Target, a RelE/ParE family toxin from Campylobacterales (possibly one domain of it): MKLRFEKEFVLSLQRKIQFIALDSLASAKAFQKGILESCEALLEMPYKYRQSLYHDDKNIRDLIYKGYTIIYAIEEEFISVLALINQESYTFKA

Starting binder, a nanobody: QVQLQESGGGLVQAGGSLRLSCATSTHTFSLYSMAWFRQAPGKEREFVAVLSSSGGSTDYANSVKNRFTISRDNAKNTVYLQMNSLKPEDTAVYYCAAGFSFGGRFDVENVVNWGQGTQVTVSS

The predicted pose of the binder on its target:
């Protein structure tokens, strides 16, 4: 099983690390490292996190990292990392 | 945004060498893995080389291994591709790319910014 990163996630990660780097390049590097390591850990336990609050599909999950939500999908050969959103800035209304 | 500008392309005879440069104006250069891709007419853009953001990890396409060397100079916000022992099949437009490498791989899907490309033509 391999990781695959969707374009939306990659662009969101770029925007977040560039924003953090305005204040601290070191903090931006640490954030990038933490996000990528959290994603890599999914390969060992793909179903560790709950079903996504943003999708009605049991194979779509939310990984939480320091106030951010990483939305990912479990597929046969891939774990696809779909999006990075700021959980504190996003209120789910159901 | 990362703005990328390639230079150093040209016409060279088979067996010759060229050094490509890719410069950026952004102060966040050190956060990105930097890569080179190439595209021959009528073909898909293909991976050539990648250098991690830390500078400690490289990977190369098998077709260029031991002939091409990727490097970076963070003080100059520049990445280089030294191309030795050039062959006619190396003829292509070479693109600089910035993005993120994961597990040692750098797919086109991980690119967040592309350069405009520089033409390399290798004559027999």
């Amino acid at each position: 099983m391999k990781l695959r990163f969707e374009k939306e996630f990659v662009l969101s990660l770029q925007r977040k690390i560039q924003f953090i780097a305005l204040d601290s390049l070191a903090s931006a590097k640490a954030f990038q490292k933490g996000i990528l390591e959290s994603c890599e850990a999914l390969l060992e336990m793909p179903y560790k996190y709950r079903q996504s609050l943003y999708h009605d599909d049991k194979n779509i999950r939310d990984l939480i990292y320091k106030g951010y939500t990483i939305i990912y999908a479990i597929e046969e050969e891939f774990i696809s990392v779909l999006a990075l959103i700021n959980q504190e800035s996003y209120t789910f209304k159901a | 945004q990362v703005q990328l500008q390639e230079s150093g392309g040209g016409l060279v005879q088979a067996g010759g060498s060229l050094r490509l440069s890719c410069a950026t104006s952004t102060h966040t250069f050190s956060l990105y893995s930097m890569a080179w891709f190439r595209q021959a007419p009528g073909k898909e853009r293909e991976f050539v080389a990648v250098l991690s953001s830390s500078g400690g990890s490289t990977d190369y396409a098998n077709s260029v291994k031991n002939r091409f060397t990727i490097s970076r100079d963070n003080a100059k916000n520049t990445v280089y591709l030294q191309m030795n022992s050039l062959k006619p099949e190396d003829t292509a437009v070479y693109y600089c790319a910035a993005g993120f490498s994961f597990g040692g791989r750098f797919d086109v899907e991980n690119v967040v910014n592309w350069g405009q490309g520089t033409q390399v033509t290798v004559s027999s």

Toxins of this family are typically held in check in the cell by a partner antitoxin. Residue numbers simply count along each chain as shown, so the nanobody's do not follow an antibody numbering scheme.

The site on the target is mostly helical, with a short strand at one edge. Greasy residues (V10, L11, L13, I17, L25, L36) form much of the surface, interspersed with the glutamines Q14, Q18 and Q32. The strand contributes L3, R4 and F5, while K7, K29 and E40 add charge.

The starting nanobody meets this surface with CDR1 and CDR3. In CDR1, L31 lies against target residues I17, L25, A28 and K29, and Y32 hydrogen-bonds to Q14 and Q18. In CDR3, F100 covers V10, L13, Q14, I17 and Q32, F102 touches F5, and V112 rests on V10 and Q14.

All the structures here are computer predictions, and so are the verdicts on binding drawn from them; nothing was measured. Each variant is compared with the current lead and replaces it only if it is predicted to be better.

### Y32N/N110T, in CDR1 and CDR3

Would the Y32N/N110T variant be a stronger or a weaker candidate for binding the target? Stronger, it seems, and it becomes the current lead. In the starting design, the binder's Y32 hydrogen-bonds to the target's Q14 and Q18 and also lies against Q14. N32 keeps only the hydrogen bond to Q14. N110 makes little contact with the target, whereas T110 settles against F5. The binder's N113 loses its own hydrogen bond to Q14. One possible reason for the gain is that threonine's methyl group suits F5 better than asparagine's amide does, but the two mutations came together and their shares can't be separated.

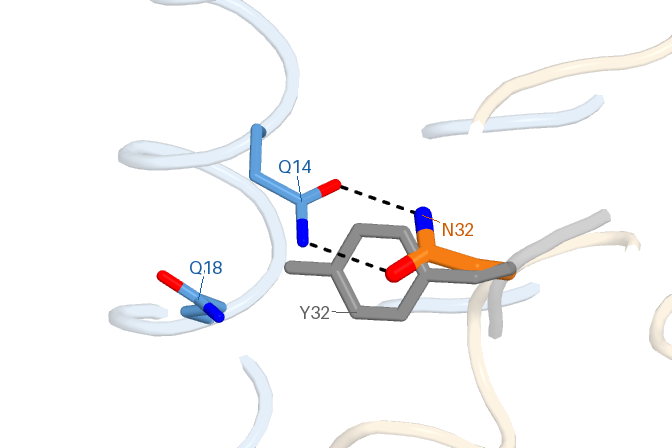
Close-up of Y32N beside target residues Q14 and Q18, with the old side chain in gray, the new one in orange and the target in blue. Each close-up shows one of several predicted models, with close polar atoms joined by dashes; the text goes by what most predictions agree on, which may be fewer bonds.

### F102R, in CDR3

Is F102R an upgrade over the current lead for binding? No, it's predicted to be a large downgrade, so the lead stays. F102 sits in CDR3 with its ring against the target's F5. With arginine there, the model no longer places the side chain with any certainty, and the contact with F5 can't be relied on. Swapping a greasy ring for a positive charge probably costs the binder its match to F5, and the target's own R4 and K7 nearby are unlikely to welcome more positive charge.

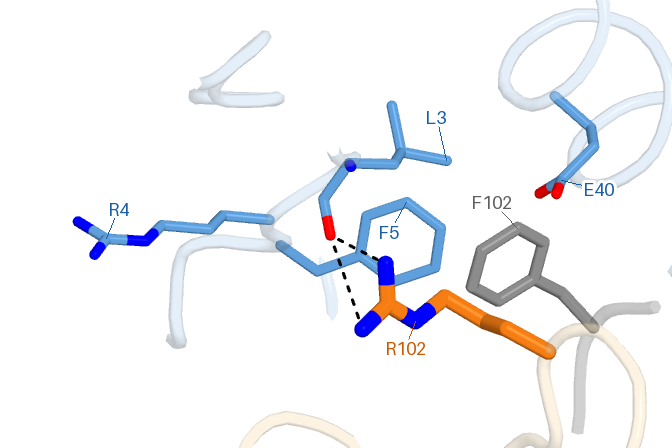
Close-up of F102R with target residues L3, R4, F5 and E40.

### H27M, in CDR1

How would you describe the impact of H27M on binding? Positive, most likely, and the variant becomes the current lead. H27 sits at the start of CDR1 and has no steady contact with the target. M27 lies against the target's Q18. Next to it, the binder's L31 also picks up Q18 while giving up A28 and K29. The likely reason is that methionine's long, uncharged side chain can rest along the helix where histidine found no hold.

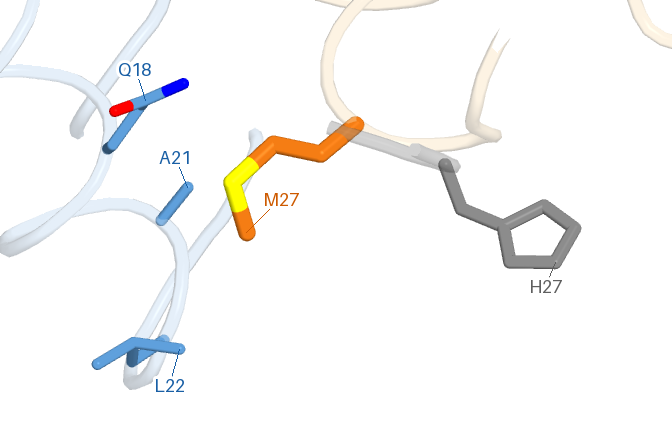
Close-up of H27M with target residues Q18, A21 and L22.

### G103M, in CDR3

Would the G103M variant be a stronger or a weaker candidate for binding the target? Neither; it seems equivalent, and the lead is kept. G103 only grazes the target's E40. M103 rests on E40 and L43, and its backbone forms a hydrogen bond to E40. These look like real additions, yet the prediction barely moves, and the contacts alone don't say why. Perhaps a greasy side chain gains little beside a charged glutamate.

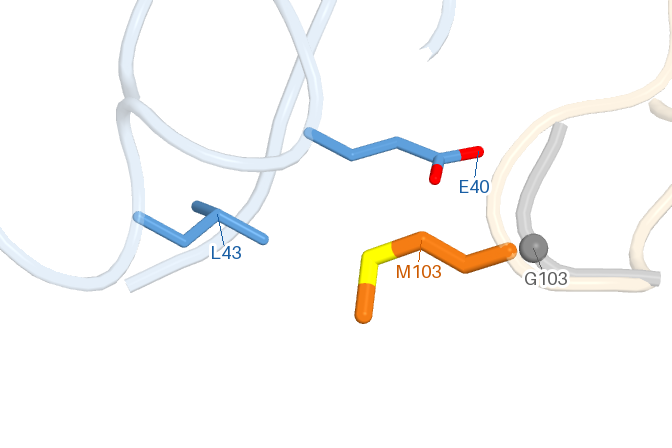
Close-up of G103M with target residues E40 and L43.

### F102L, in CDR3

Is F102L an upgrade over the current lead for binding? No, a large downgrade is expected, and the lead stands. The binder's F102 lies against the target's F5. L102 still touches F5 and even adds L36, so the local contacts look adequate. The losses are in CDR1: M27 and L31 come away from Q18, and S30 from L25, while T28 reaches Q18 and L31 returns to A28 and K29. Leucine is greasy but has no ring, which suggests that this position needs an aromatic side chain and not just a hydrophobic one.

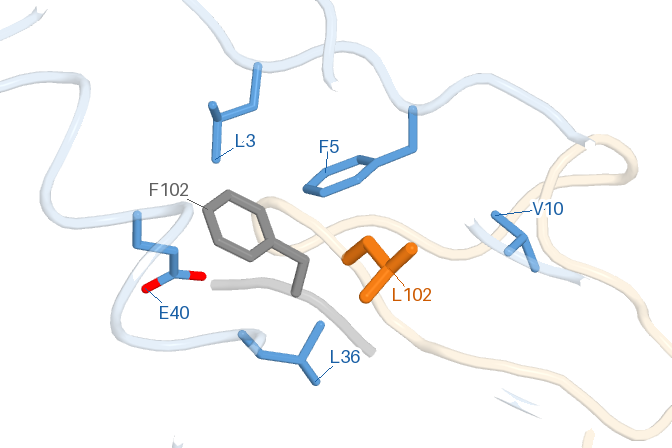
Close-up of F102L with target residues L3, F5, V10, L36 and E40.

### F100V, in CDR3

How would you describe the impact of F100V on binding? Strongly negative, most likely, so the lead doesn't change. F100 has the broadest contact of any binder side chain here, covering the target's V10, L13, Q14, I17 and Q32. With valine, the model gives no trustworthy placement at this position. Valine is also hydrophobic, so size is the likelier problem: it is too small to cover what the phenylalanine ring covers.

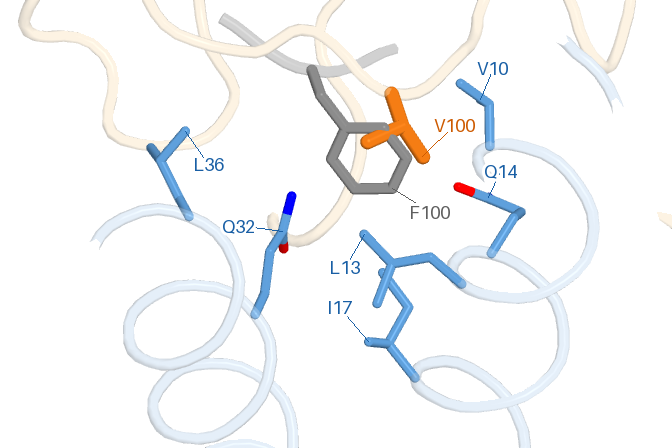
Close-up of F100V with target residues V10, L13, Q14, I17, Q32 and L36.

### F102P, in CDR3

Would the F102P variant be a stronger or a weaker candidate for binding the target? Much weaker, it seems, and the lead is unchanged. Once more the ring that rests on the target's F5 is removed, and the modelled position of P102 is too uncertain to interpret. Proline is small, rigid and not aromatic, so it probably can't stand in for phenylalanine, and it may also restrict the shape of the loop.

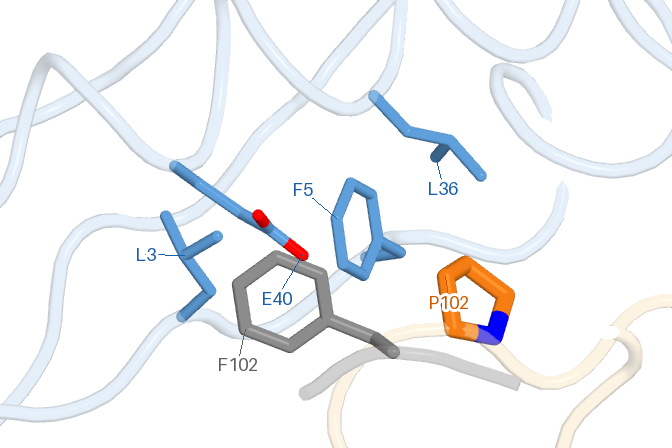
Close-up of F102P with target residues L3, F5, L36 and E40.

### V108I, in CDR3

Is V108I an upgrade over the current lead for binding? No, it's predicted to be a sideways move, and the lead stays. V108 is on the fringe of the interface, just brushing the target's K7. I108 has no steady contact at all. A slightly larger greasy side chain has little to act on here, which probably explains why the prediction hardly changes.

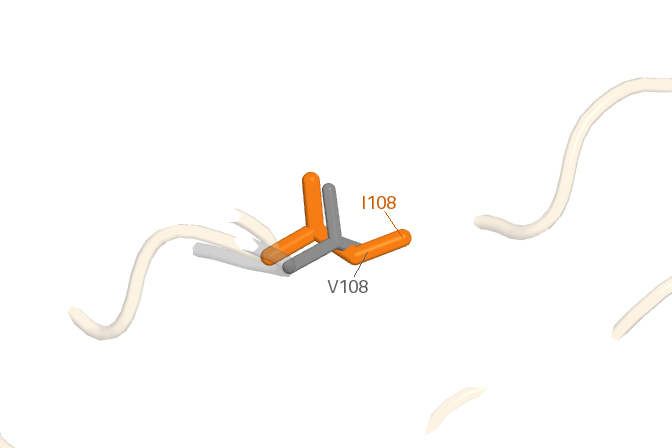
Close-up of V108I, with no target residue close enough to be drawn.

### F100Y/T110I, in CDR3

How would you describe the impact of F100Y/T110I on binding? Strongly negative, most likely, and the lead remains. Y100 keeps the target's L13, I17 and Q32 and adds L36, but loses V10 and Q14. I110 keeps T110's contact with F5 and adds V10. In CDR1, M27 trades Q18 for L22, S30 leaves L25, and L31 trades I17 for A28. Tyrosine's hydroxyl may sit poorly on a surface that suits a plain ring, though with two mutations made at once, that remains a suspicion.

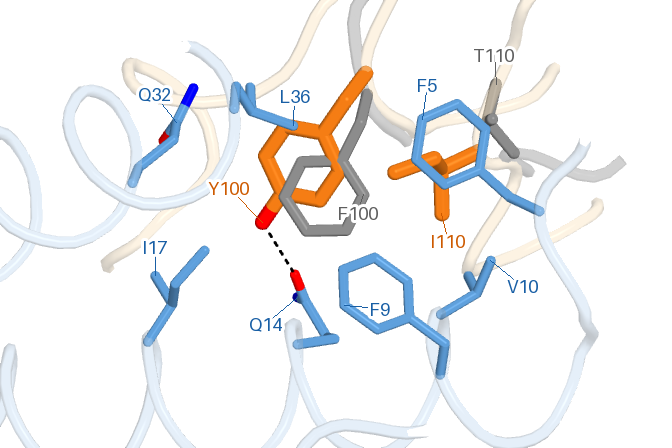
Close-up of F100Y/T110I with target residues F5, F9, V10, Q14, I17, Q32 and L36.

### T110M, in CDR3

Would the T110M variant be a stronger or a weaker candidate for binding the target? Stronger, it seems, and it takes over as the current lead. T110 already rests against the target's F5, and M110 does the same with a longer, greasier side chain. Nearby, the binder's V112 gains contact with L11. The probable benefit is a better hydrophobic match to F5, and because this mutation stands alone, the gain belongs to it.

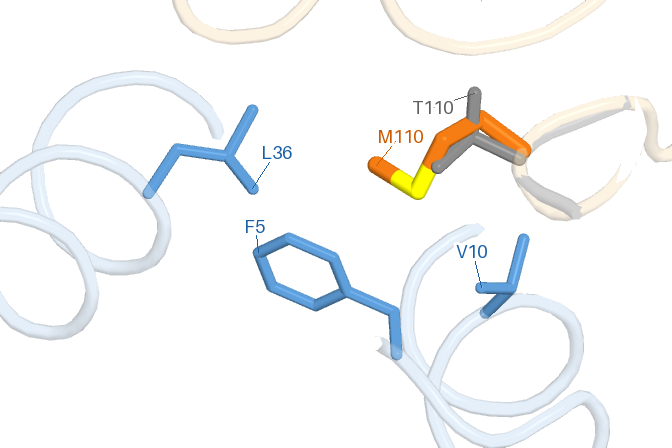
Close-up of T110M with target residues F5, V10 and L36.

### F102G, in CDR3

Is F102G an upgrade over the current lead for binding? No, it's predicted to be a large downgrade, and the lead holds. In the current lead, F102 touches the target's L3, F5, L36 and E40. Glycine has no side chain to offer, and G102 merely skims E40. CDR1 changes too: M27 and L31 lose Q18, S30 loses L25, T28 gains Q18, and L31 gains A28 and K29. Losing the whole ring is the simplest explanation.

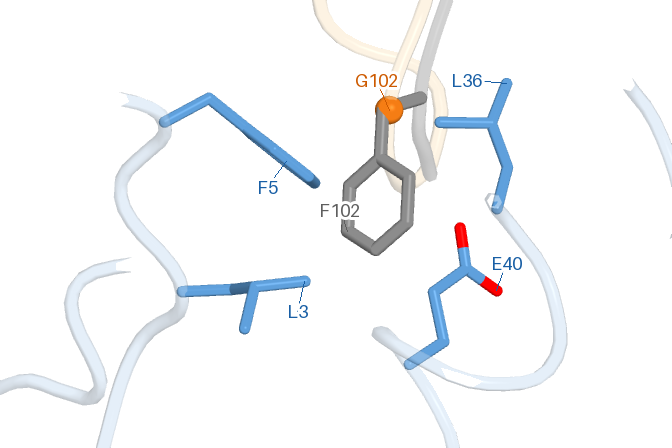
Close-up of F102G with target residues L3, F5, L36 and E40.

### V112L, in CDR3

How would you describe the impact of V112L on binding? Negative, most likely, so the lead is retained. V112 rests on the target's L11 and Q14. L112 keeps Q14 but exchanges L11 for V10. Other contacts change as well: M27 trades Q18 for A21, F102 loses L36, and the side chain of E109 loses its hydrogen bond to the backbone of F5. Leucine is only slightly larger than valine, but that may be enough to disturb a close fit.

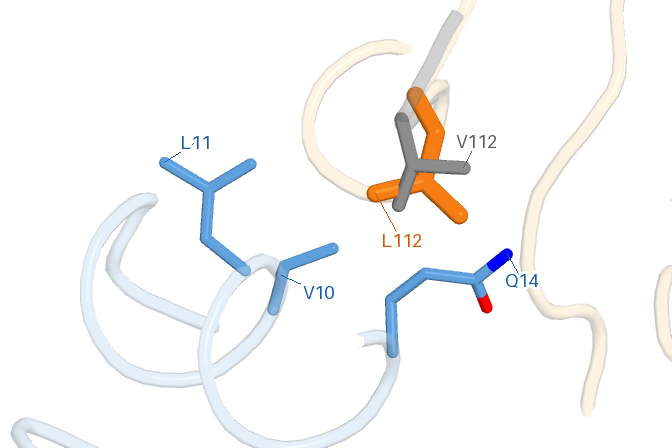
Close-up of V112L with target residues V10, L11 and Q14.

### L31F/F100P, in CDR1 and CDR3

Would the L31F/F100P variant be a stronger or a weaker candidate for binding the target? Much weaker, it seems, and the lead is kept. L31 lies against the target's I17, Q18 and L25, and its backbone hydrogen-bonds to Q32. F100 covers V10, L13, Q14, I17 and Q32. Neither replacement is placed reliably by the model. Losing the ring at position 100 is a plausible cause, but the pair says nothing certain about L31F by itself.

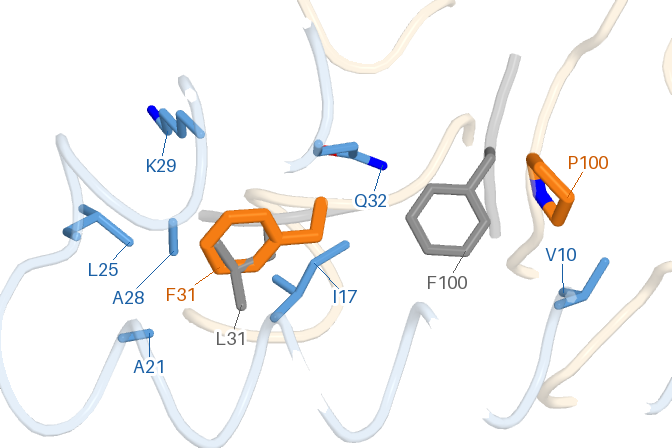
Close-up of L31F/F100P with target residues V10, I17, A21, L25, A28, K29 and Q32.

### F100L, in CDR3

Is F100L an upgrade over the current lead for binding? No, it's predicted to be a downgrade, and the lead stays in place. Of the five target residues that F100 covers, L100 holds only L13. The backbone of L31 also loses its hydrogen bond to Q32. Leucine is hydrophobic but lacks the broad, flat ring, which probably explains the thinner coverage.

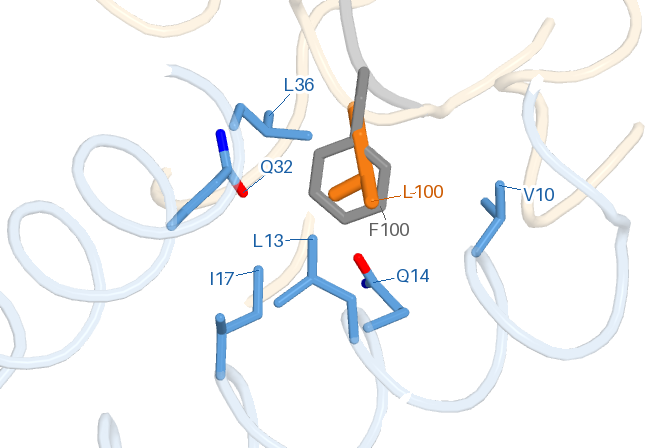
Close-up of F100L with target residues V10, L13, Q14, I17, Q32 and L36.

### S101R, in CDR3

How would you describe the impact of S101R on binding? Negligible, most likely, and the lead carries on. S101 lies between the two key phenylalanines but only grazes the target's L36, and R101 does no more. Even a large, charged side chain seems to matter little here, presumably because it has so little contact with the target.

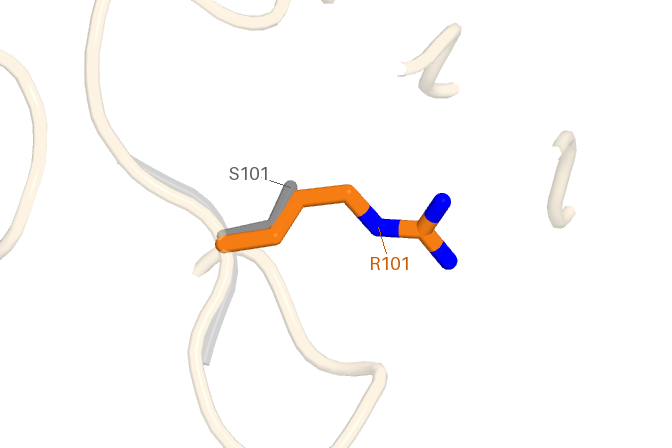
Close-up of S101R, with no target residue close enough to be drawn.

### N32Y/F100L, in CDR1 and CDR3

Would the N32Y/F100L variant be a stronger or a weaker candidate for binding the target? Much weaker, it seems, so the lead is unchanged. The binder shifts on the target. Y32 gives up N32's hydrogen bond to Q14 and lies against L36, while L100 ends up on I17, A28, K29 and Q32. M27 loses Q18, S30 loses L25, and the backbone of L31 loses Q32. F100L alone is predicted to do less damage, so tyrosine at 32 probably adds to the harm, perhaps because it is too bulky for this arrangement.

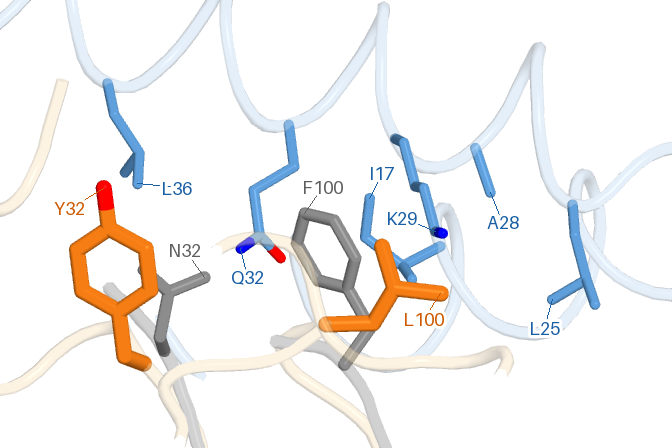
Close-up of N32Y/F100L, the old binder laid onto the new pose, with target residues I17, L25, A28, K29, Q32 and L36.

### M27H/M110E, in CDR1 and CDR3

Is M27H/M110E an upgrade over the current lead for binding? No, a large downgrade is predicted, and the lead stays. M27 rests on the target's Q18 and M110 on F5. Neither H27 nor E110 is positioned with confidence. The variant gives up two greasy side chains at once, and a negative charge is a poor partner for the ring of F5. Which mutation costs more can't be told from the pair.

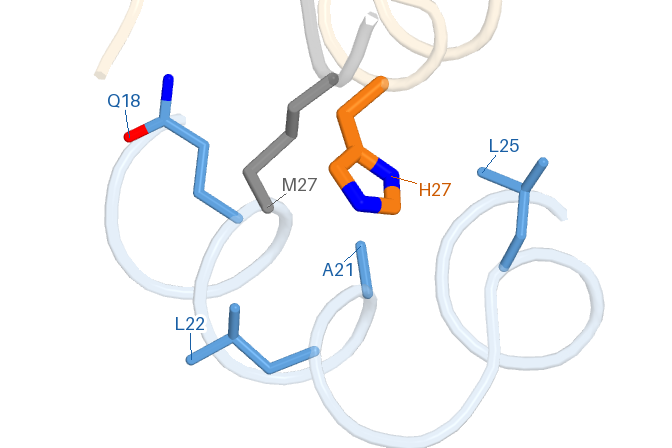
Close-up of M27H with target residues Q18, A21, L22 and L25.

### F100Y/E109Q, in CDR3

How would you describe the impact of F100Y/E109Q on binding? Strongly negative, most likely, and the lead is kept. Y100 holds L13, Q14, I17 and Q32 and gains a hydrogen bond to Q14, but loses V10. E109 hydrogen-bonds through its side chain to the backbone of the target's F5, and through its own backbone to K7. Q109 keeps neither bond. CDR1 shifts too, with M27 leaving Q18, S30 leaving L25 and L31 leaving I17. The loss of glutamate's charge near K7 may contribute, alongside the tyrosine.

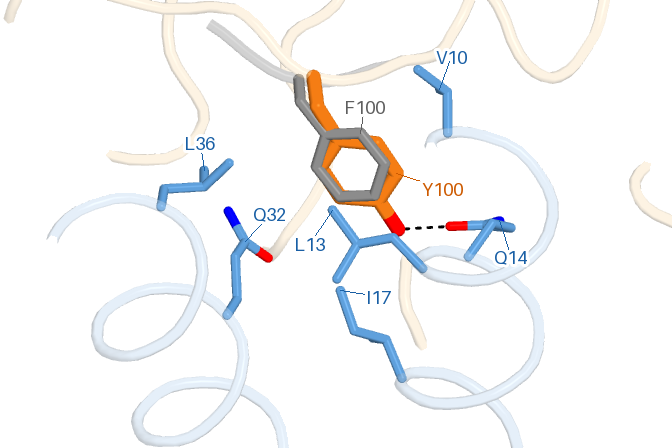
Close-up of F100Y with target residues V10, L13, Q14, I17, Q32 and L36.

### N32G, in CDR1

Would the N32G variant be a stronger or a weaker candidate for binding the target? Much weaker, it seems, and the lead doesn't change. N32 makes a hydrogen bond to the target's Q14. Glycine has no side chain with which to make it, and the model can't settle where G32 belongs. This mutation stands alone, so asparagine itself appears to matter, probably for that polar contact.

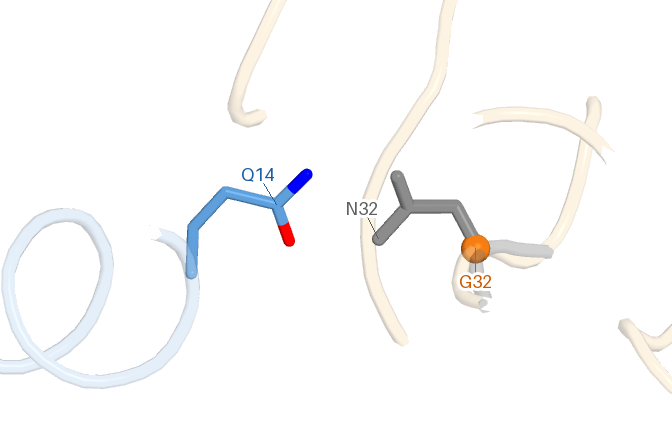
Close-up of N32G, the variant laid onto the earlier design's pose, with target residue Q14.

### The final design

The overall best is the T110M variant, which carries H27M, Y32N and N110M relative to the start. It is predicted to be far better than the starting design, with moderate confidence in the modelled interface.

Final binder: QVQLQESGGGLVQAGGSLRLSCATSTMTFSLNSMAWFRQAPGKEREFVAVLSSSGGSTDYANSVKNRFTISRDNAKNTVYLQMNSLKPEDTAVYYCAAGFSFGGRFDVEMVVNWGQGTQVTVSS

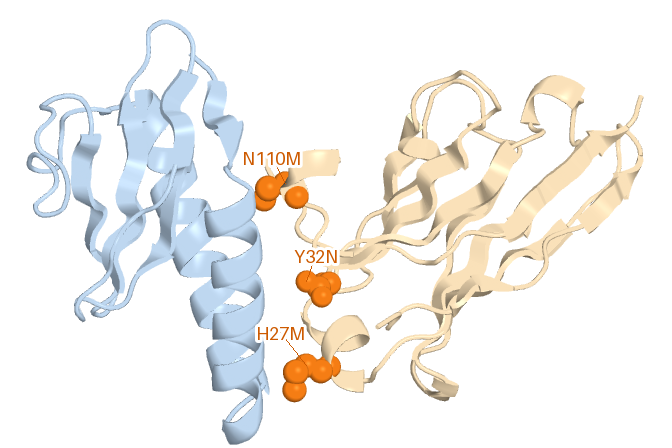
The whole final complex, with the target in pale blue, the binder in pale orange and the side chains that differ from the start as orange spheres.

### What this target wants from a binder

The predictions favor two phenylalanines in CDR3 as the core. At 100, a large, purely greasy ring covers V10, L13, Q14, I17 and Q32; leucine and valine each look worse alone, and tyrosine and proline look poor in pairs. At 102, the ring meets L3, F5, L36 and E40, and arginine, leucine, proline and glycine all look far worse.

Around that core, the predictions favor methionine at 110 against F5 and methionine at 27 against Q18. Position 112 suits a compact valine better than leucine. At 32, asparagine, with its hydrogen bond to Q14, is preferred to glycine; tyrosine also looks inferior, though it was only ever compared alongside a second change.

Two positions are best left alone, on thinner evidence. L31 and E109 make several contacts, including hydrogen bonds, but each was changed only together with F100. Positions 101, 103 and 108 appear tolerant, and the added contacts at 103 bring no predicted gain.

What to avoid, then, is charge facing F5, small or ringless side chains at 100 and 102, and counting on extra contacts at the rim to make up for a weakened core.